Q: The target is an EF-hand domain pair from Reichenbachiella: MLSSTLTQKFTHLFKILDFDHDGLLQQRDFQSLGDNVAIFRCLMPPSEVEDFITKRGQDFWNQLTTFLANQEPSRCNLTNWLKYLEAVAVDEMYGSFENVAKQVAEDIFYIYDKDHNNFLSKQEYMCFFVSLRVEIKFIDICFKKLDLNGDLQLSKEELASAIIDFFTSEDTKKPGNLLFGNPETYQFDTRRTVYTEV

The starting design is a 76-residue minibinder: QFPFDLKKMSPKQAIKFFKLLKETFSKDDDKSKFFIDLLEKLFKLYKNADPSDESVLKELNKRAIQFLHYFFKYKR

In silico complex, binder last:
Amino acid sequence: MLSSTLTQKFTHLFKILDFDHDGLLQQRDFQSLGDNVAIFRCLMPPSEVEDFITKRGQDFWNQLTTFLANQEPSRCNLTNWLKYLEAVAVDEMYGSFENVAKQVAEDIFYIYDKDHNNFLSKQEYMCFFVSLRVEIKFIDICFKKLDLNGDLQLSKEELASAIIDFFTSEDTKKPGNLLFGNPETYQFDTRRTVYTEV
Amino acid sequence: QFPFDLKKMSPKQAIKFFKLLKETFSKDDDKSKFFIDLLEKLFKLYKNADPSDESVLKELNKRAIQFLHYFFKYKR
């Protein structure tokens, strides 16, 4: 059973990915994410970055649907999403989560590190937020917290560490908790939340 | 609330429309800079697109519609 902190974080991620707000994550939600990246990265069709996003989205969807086939109902509602992320990040069903997080950081950098300097600028991180439809009004706070050394950029290693903290840490003070925005929720997350229902 | 059919926007209409949207920014903060830069890049996509390639133009118009829905939610 997930902690209250992890339940809140994974519920937030579910809500930003559920673009049509129907309470289900479907293949079209991940296709829409790829479309958003093409928009906010201003890619001229066709592009290698779009092909990469499509492939990674298909791979993710195939893993998720294989997991869902063992659930009842076999659909990605909030309950099954929480079970899936517990299996990935806590139970390490798909390998060491450290290695999973490093690969996720590599993929984010491939998509958003436009000048290939192995750092994400605040502008590139903002592009990441808008692609996920995360409210950007809190971007200054979120980016400042993630930028541990204050150099106004994020290294690949800092991003991987933030991913590990987001998906595994129960500490409400971790900067990685703000990886996908939502700073106001973590200030008050000691309370039980109704977001855990199906 | 768009003044014309964005699905059939010509490159000239798109360039003019995005240029007008850029002029609505009066702040010099990081979020305004991000959207100004994004509008300039979208302007350049339409300027550099082959005007005879209807499939590229149709895709750019689809993306512009999605961008505008996000943009106006942000401005609220």

Where do they meet?

A: The binder's second and third helices cover two target stretches, Ala38 to Pro46 and Lys122 to Asp140, along with Glu50. The site is largely hydrophobic, with charged edges. All structures and effects here are model predictions and may not reflect real binding. Each mutant is compared with the parent sequence, the best design so far.

Q: What's the predicted binding verdict on R63Y/Q66G?

A: Unfavorable: far weaker. In the third helix, binder Arg63 packs on target Ile39 and Pro45, hydrogen-bonds to the Leu43 backbone and forms a salt bridge with Glu50. Binder Gln66 also touches target Ile39. Neither replacement holds a steady contact, and the binder sits differently.

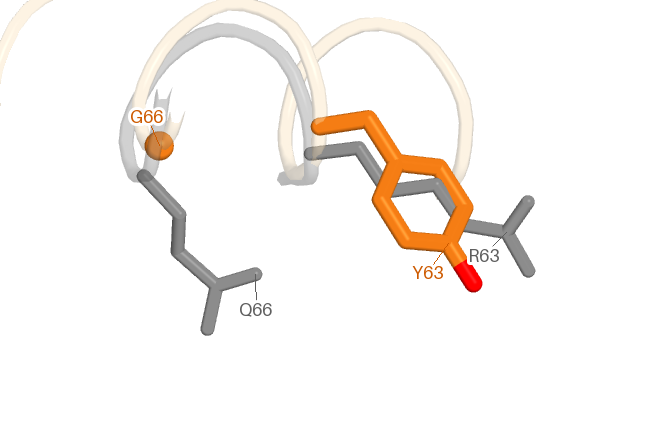
R63Y/Q66G with the old binder laid onto the new pose, old side chains gray and new ones orange; target residues, otherwise blue, are too distant to draw. Dashes in these pictures mark polar contacts in a single prediction; the description keeps to bonds found in a majority of the models.

Q: Is binding expected to be tighter or looser after R63Q/F67L?

A: Much looser, with no reliable placement. Glutamine lacks arginine's charge and reach, while leucine removes the binder ring resting on target Phe40. Either could matter.

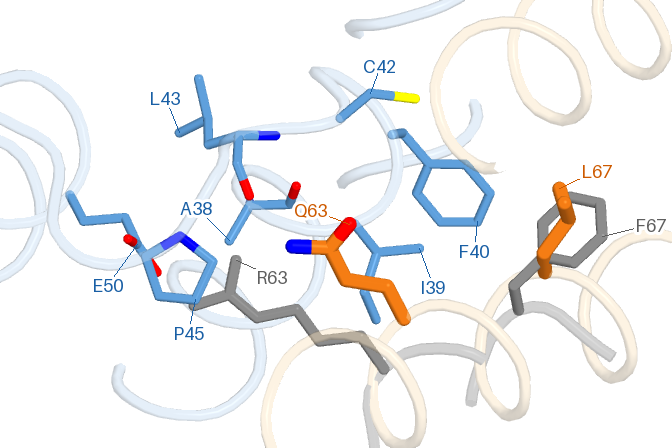
R63Q/F67L on the earlier pose, near target Ile39, Phe40 and Glu50.

Q: Is R63Y/F67Q predicted to bind more tightly than the parent sequence?

A: No, far less tightly, and its position is uncertain. Tyrosine cannot form the salt bridge, and polar glutamine probably suits target Phe40 poorly.

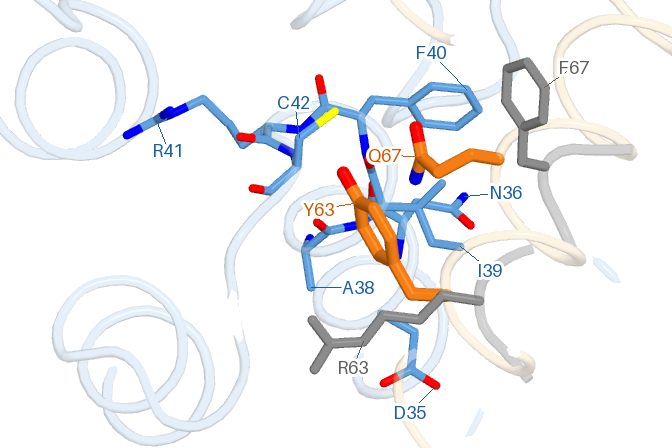
R63Y/F67Q on the earlier pose, near target Ile39, Phe40 and Cys42.

Q: Does L38F/L42I improve modelled binding, or is it a liability?

A: It's a large liability. Both second-helix leucines touch target Cys42, and binder Leu38 also meets target Phe40. The replacements stay hydrophobic, so shape may be the problem, but no dependable structure emerges to check.

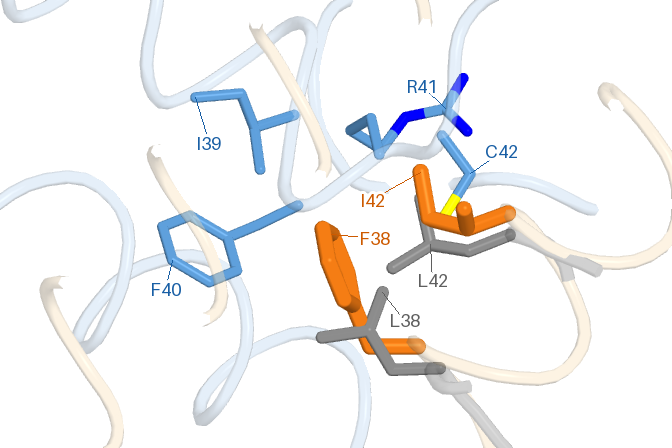
L38F/L42I on the earlier pose, near target Phe40 and Cys42.

Q: Is K31T/L45Y predicted to be beneficial, detrimental or neutral?

A: Strongly detrimental, with no settled pose. In the second helix, binder Lys31 packs on target Met126, Ile136 and Lys137 and pairs with Asp140, while binder Leu45 touches target Cys42 and Met44. Threonine drops the charge and tyrosine adds bulk.

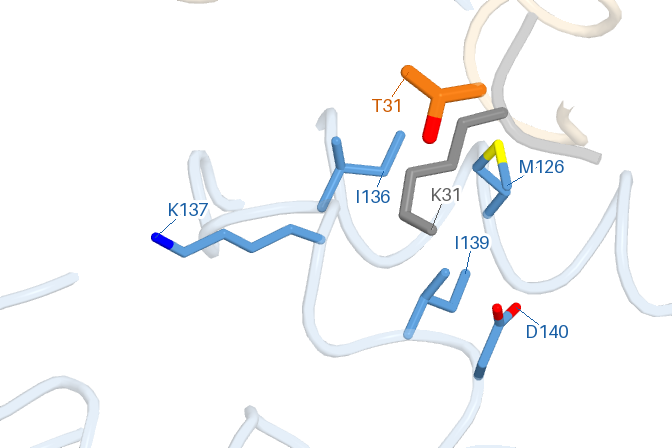
K31T near target Met126, Ile136 and Asp140.

Q: Should L38M/L45Y make the binder stick better?

A: No, predicted binding is much worse and the placement doubtful. Both edits reshape the packing around target Cys42. L45Y recurs, which casts suspicion on tyrosine without isolating it.

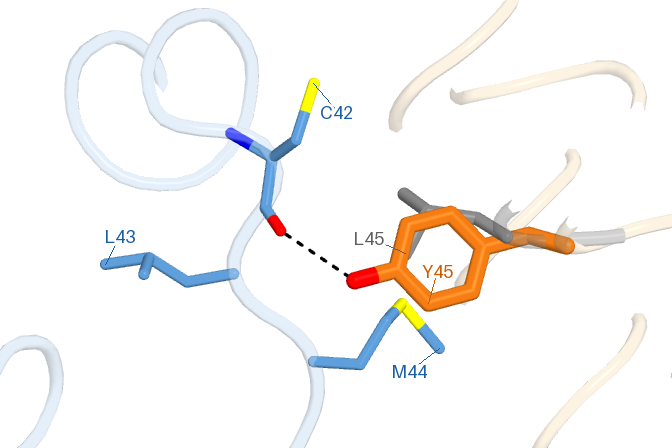
L45Y near target Cys42, Leu43 and Met44.

Q: What's the computed verdict on K41D/K62N?

A: Unfavorable: far weaker, without a trustworthy pose. Binder Lys41 touches target Cys42 and lies near the like-charged Lys114, while binder Lys62 only grazes target Asp35. Aspartate might be expected to ease the repulsion, so these contacts don't explain the result.

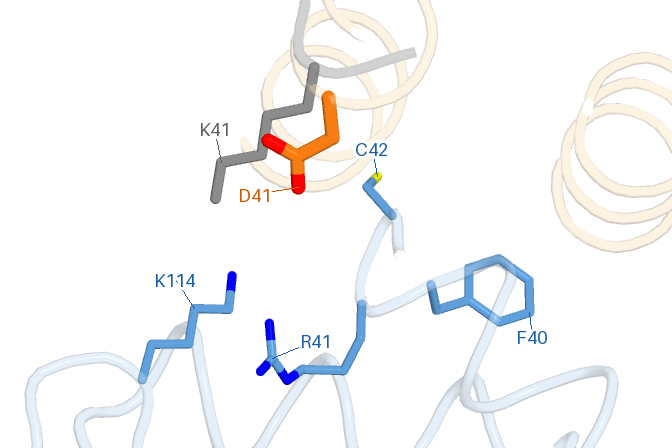
K41D on the earlier pose, near target Cys42 and Lys114.

Q: Tighter or looser in the prediction after R63W/Y70L?

A: Much looser, with no clear docking position. Tryptophan cannot pair with target Glu50, and leucine removes the binder's third-helix ring spanning target Phe40 and Val130.

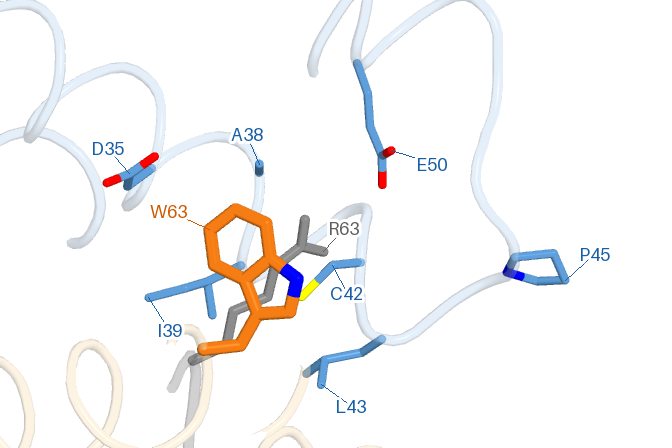
R63W near target Ile39, Leu43, Pro45 and Glu50.

Q: Is F35R/A49V expected to bind more tightly than the parent sequence?

A: No, far less tightly, and the model cannot place it reliably. Binder Phe35 rests on target Ile136, an unlikely partner for a charge. Binder Ala49, in a loop, only brushes target Met44.

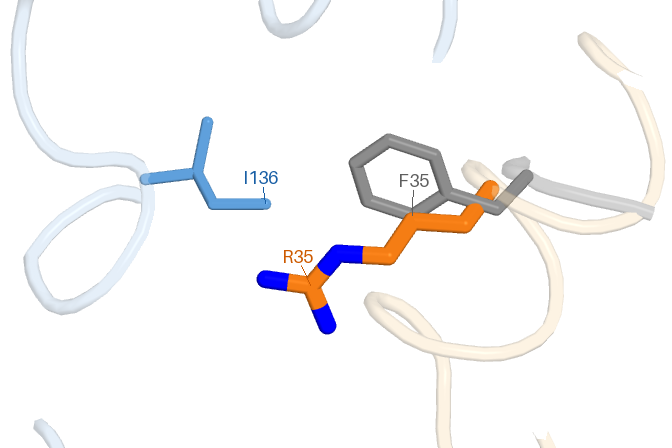
F35R near target Ile136.

Q: Is F34D/R63Y a predicted improvement or a liability?

A: A large liability, leaving the pose unresolved. Binder Phe34 lies against target Gln123, Met126, Cys127 and Val130. Aspartate would put a charge on that mostly nonpolar patch, while the Arg63 salt bridge also goes.

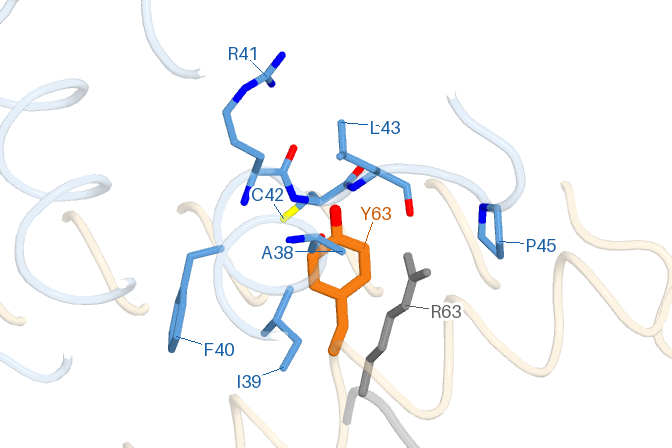
R63Y on the earlier pose, near target Ile39, Leu43 and Pro45.

Q: Which label does the model give A49G/R63L: beneficial, detrimental or neutral?

A: Strongly detrimental, again without a firm placement. Glycine may loosen the binder's loop, and leucine cannot make arginine's polar bonds to target Leu43 and Glu50.

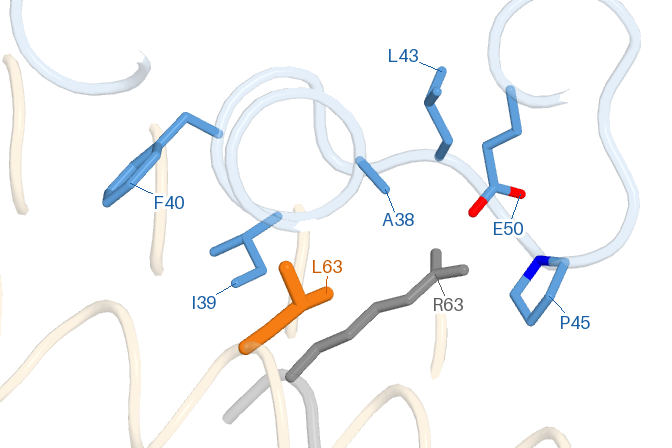
R63L on the earlier pose, near target Ile39, Leu43 and Glu50.

Q: Is R63M/Y70I predicted to make the binder stick better?

A: No, it makes binding much worse. The binder shifts, and neither new residue keeps a stable contact. Methionine is long but uncharged, and isoleucine lacks the ring that covers target Phe40 and Val130.

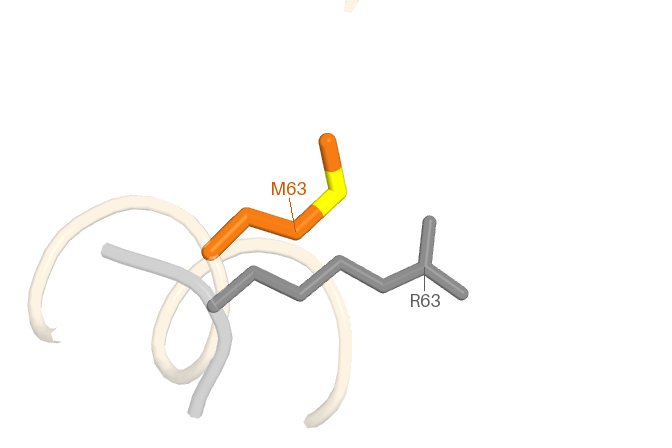
R63M with the old binder laid onto the new pose, no target residue being close enough to draw.

Q: What's the predicted verdict on L60F/R63K?

A: Unfavorable: weaker binding. Binder Leu60 and Arg63 both touch target Pro45, but their replacements find no lasting contact in an altered pose. Lysine keeps the charge, so arginine's shape and hydrogen bonding may matter too, though L60F could be responsible. The starting design remains the parent sequence.

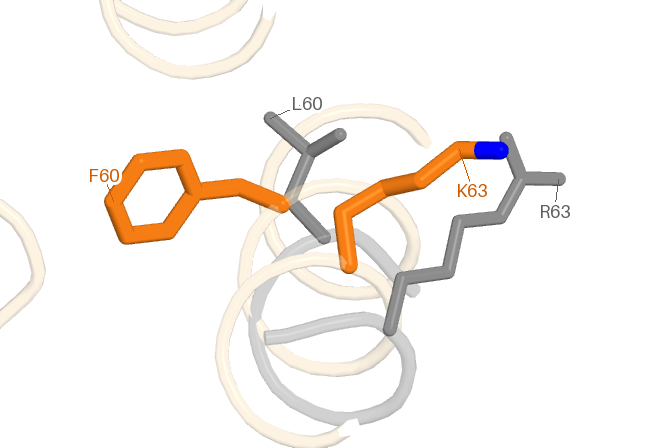
L60F/R63K with the old binder laid onto the new pose, no target residue being close enough to draw.

Q: Tighter or looser modelled binding after K31T/K41N?

A: Tighter, and this mutant becomes the parent sequence. Binder Thr31 keeps only target Met126, giving up the Asp140 salt bridge. Binder Asn41 still touches target Cys42, without a like charge near Lys114. That relief may help, although K41D/K62N shows it is no guarantee. Elsewhere, binder Ala49 gains target Met44, while binder Phe35 and Leu38 lose target Ile136 and Cys42, respectively. Neither edit can take sole credit.

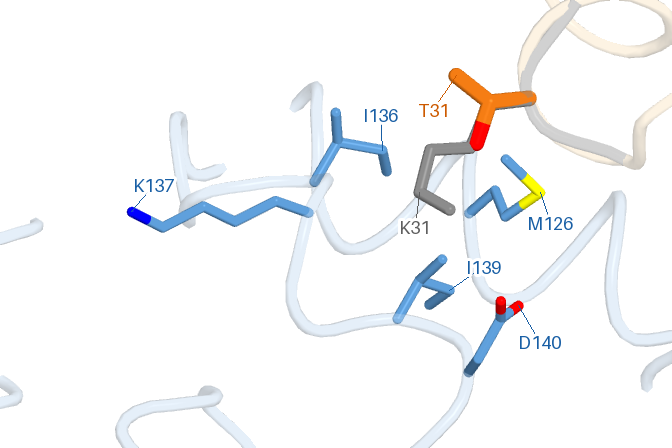
K31T near target Met126, Ile136 and Asp140.

Q: Is L42F/V56R predicted to bind more tightly than the parent sequence?

A: Yes, more tightly, and both edits carry forward. Binder Phe42 keeps the contact with target Cys42. In the third helix, binder Val56 hardly reaches the target, whereas Arg56 packs on target Met44 and hydrogen-bonds to the Pro45 backbone. Binder Glu59 and Leu60 also gain target Met44, and binder Thr31 gains target Ile136, though a few contacts go, including binder Ala49's with Met44. A fuller grip on the target's loop plausibly helps, but the edits aren't separated.

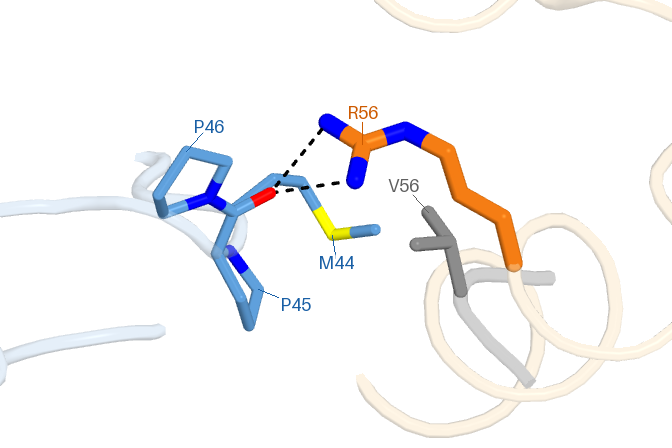
V56R near target Met44, Pro45 and Pro46.

Q: Does E59Q/Y70M improve expected binding, or is it a liability?

A: It's a liability, so the parent sequence stays. Binder Gln59 keeps target Met44 and adds Pro45, but binder Met70 holds only target Phe40, losing Val130. A broad ring may bridge those two better than an aliphatic chain.

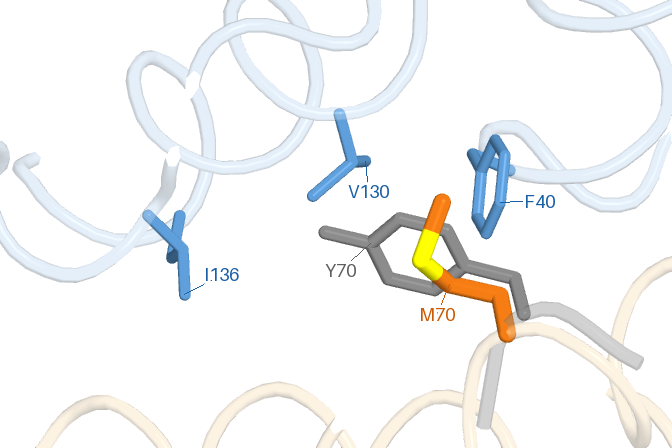
Y70M near target Phe40, Val130 and Ile136.

Q: Beneficial, detrimental or neutral: what's predicted for T31M/L60Y?

A: Strongly detrimental. Binder Met31 still touches target Met126 and Ile136, and binder Tyr60 still touches target Met44, but binder Arg56 loses its packing there. Crowding is possible, though the contacts hardly explain so large a drop.

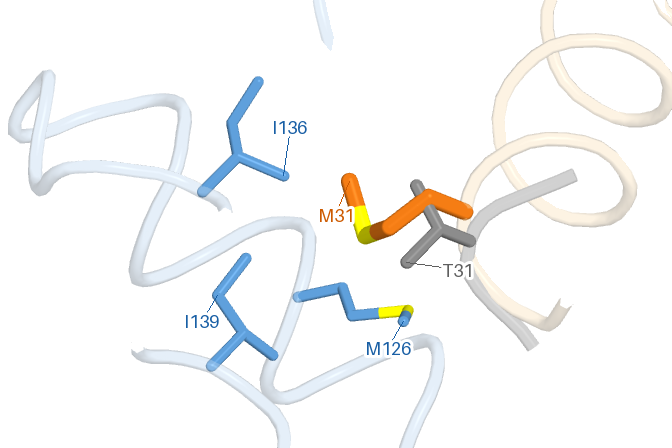
T31M near target Met126, Ile136 and Ile139.

Q: Which design comes out best overall?

A: The one carrying K31T/K41N/L42F/V56R, with a confidently modelled interface and far better predicted binding than the start: QFPFDLKKMSPKQAIKFFKLLKETFSKDDDTSKFFIDLLENFFKLYKNADPSDESRLKELNKRAIQFLHYFFKYKR

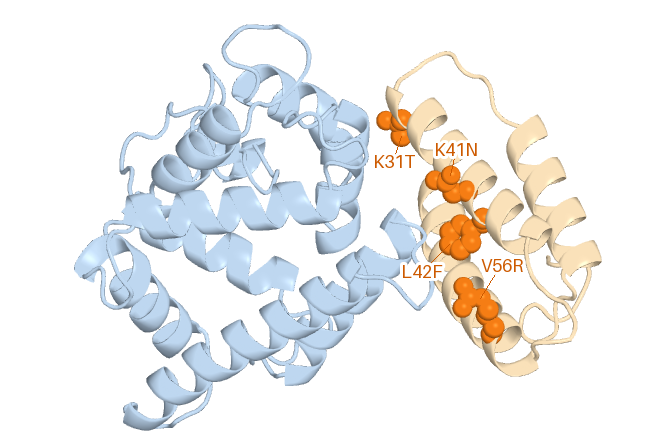
The final complex, target pale blue and binder pale orange, with side chains that differ from the start as orange spheres.

Q: What does this target want from a binder?

A: The predictions favor a hydrophobic face: binder Phe34 on target Met126, Cys127 and Val130, binder Leu38, Phe67 and Tyr70 on target Phe40, and binder Phe42, Leu45 and Leu60 along target Cys42 and Met44. Binder Arg56 and Arg63 supply long side chains that both pack on the target's loop and hydrogen-bond to its backbone, with Arg63 also pairing with target Glu50. Small, neutral polar residues suit binder positions 31 and 41.

On the binder, the predictions argue against replacing Arg63, putting charges at 34 or 35, removing the rings at 67 or 70, and placing aromatics at 38, 45 or 60. Every mutant carries two edits, so each single-position preference remains an inference.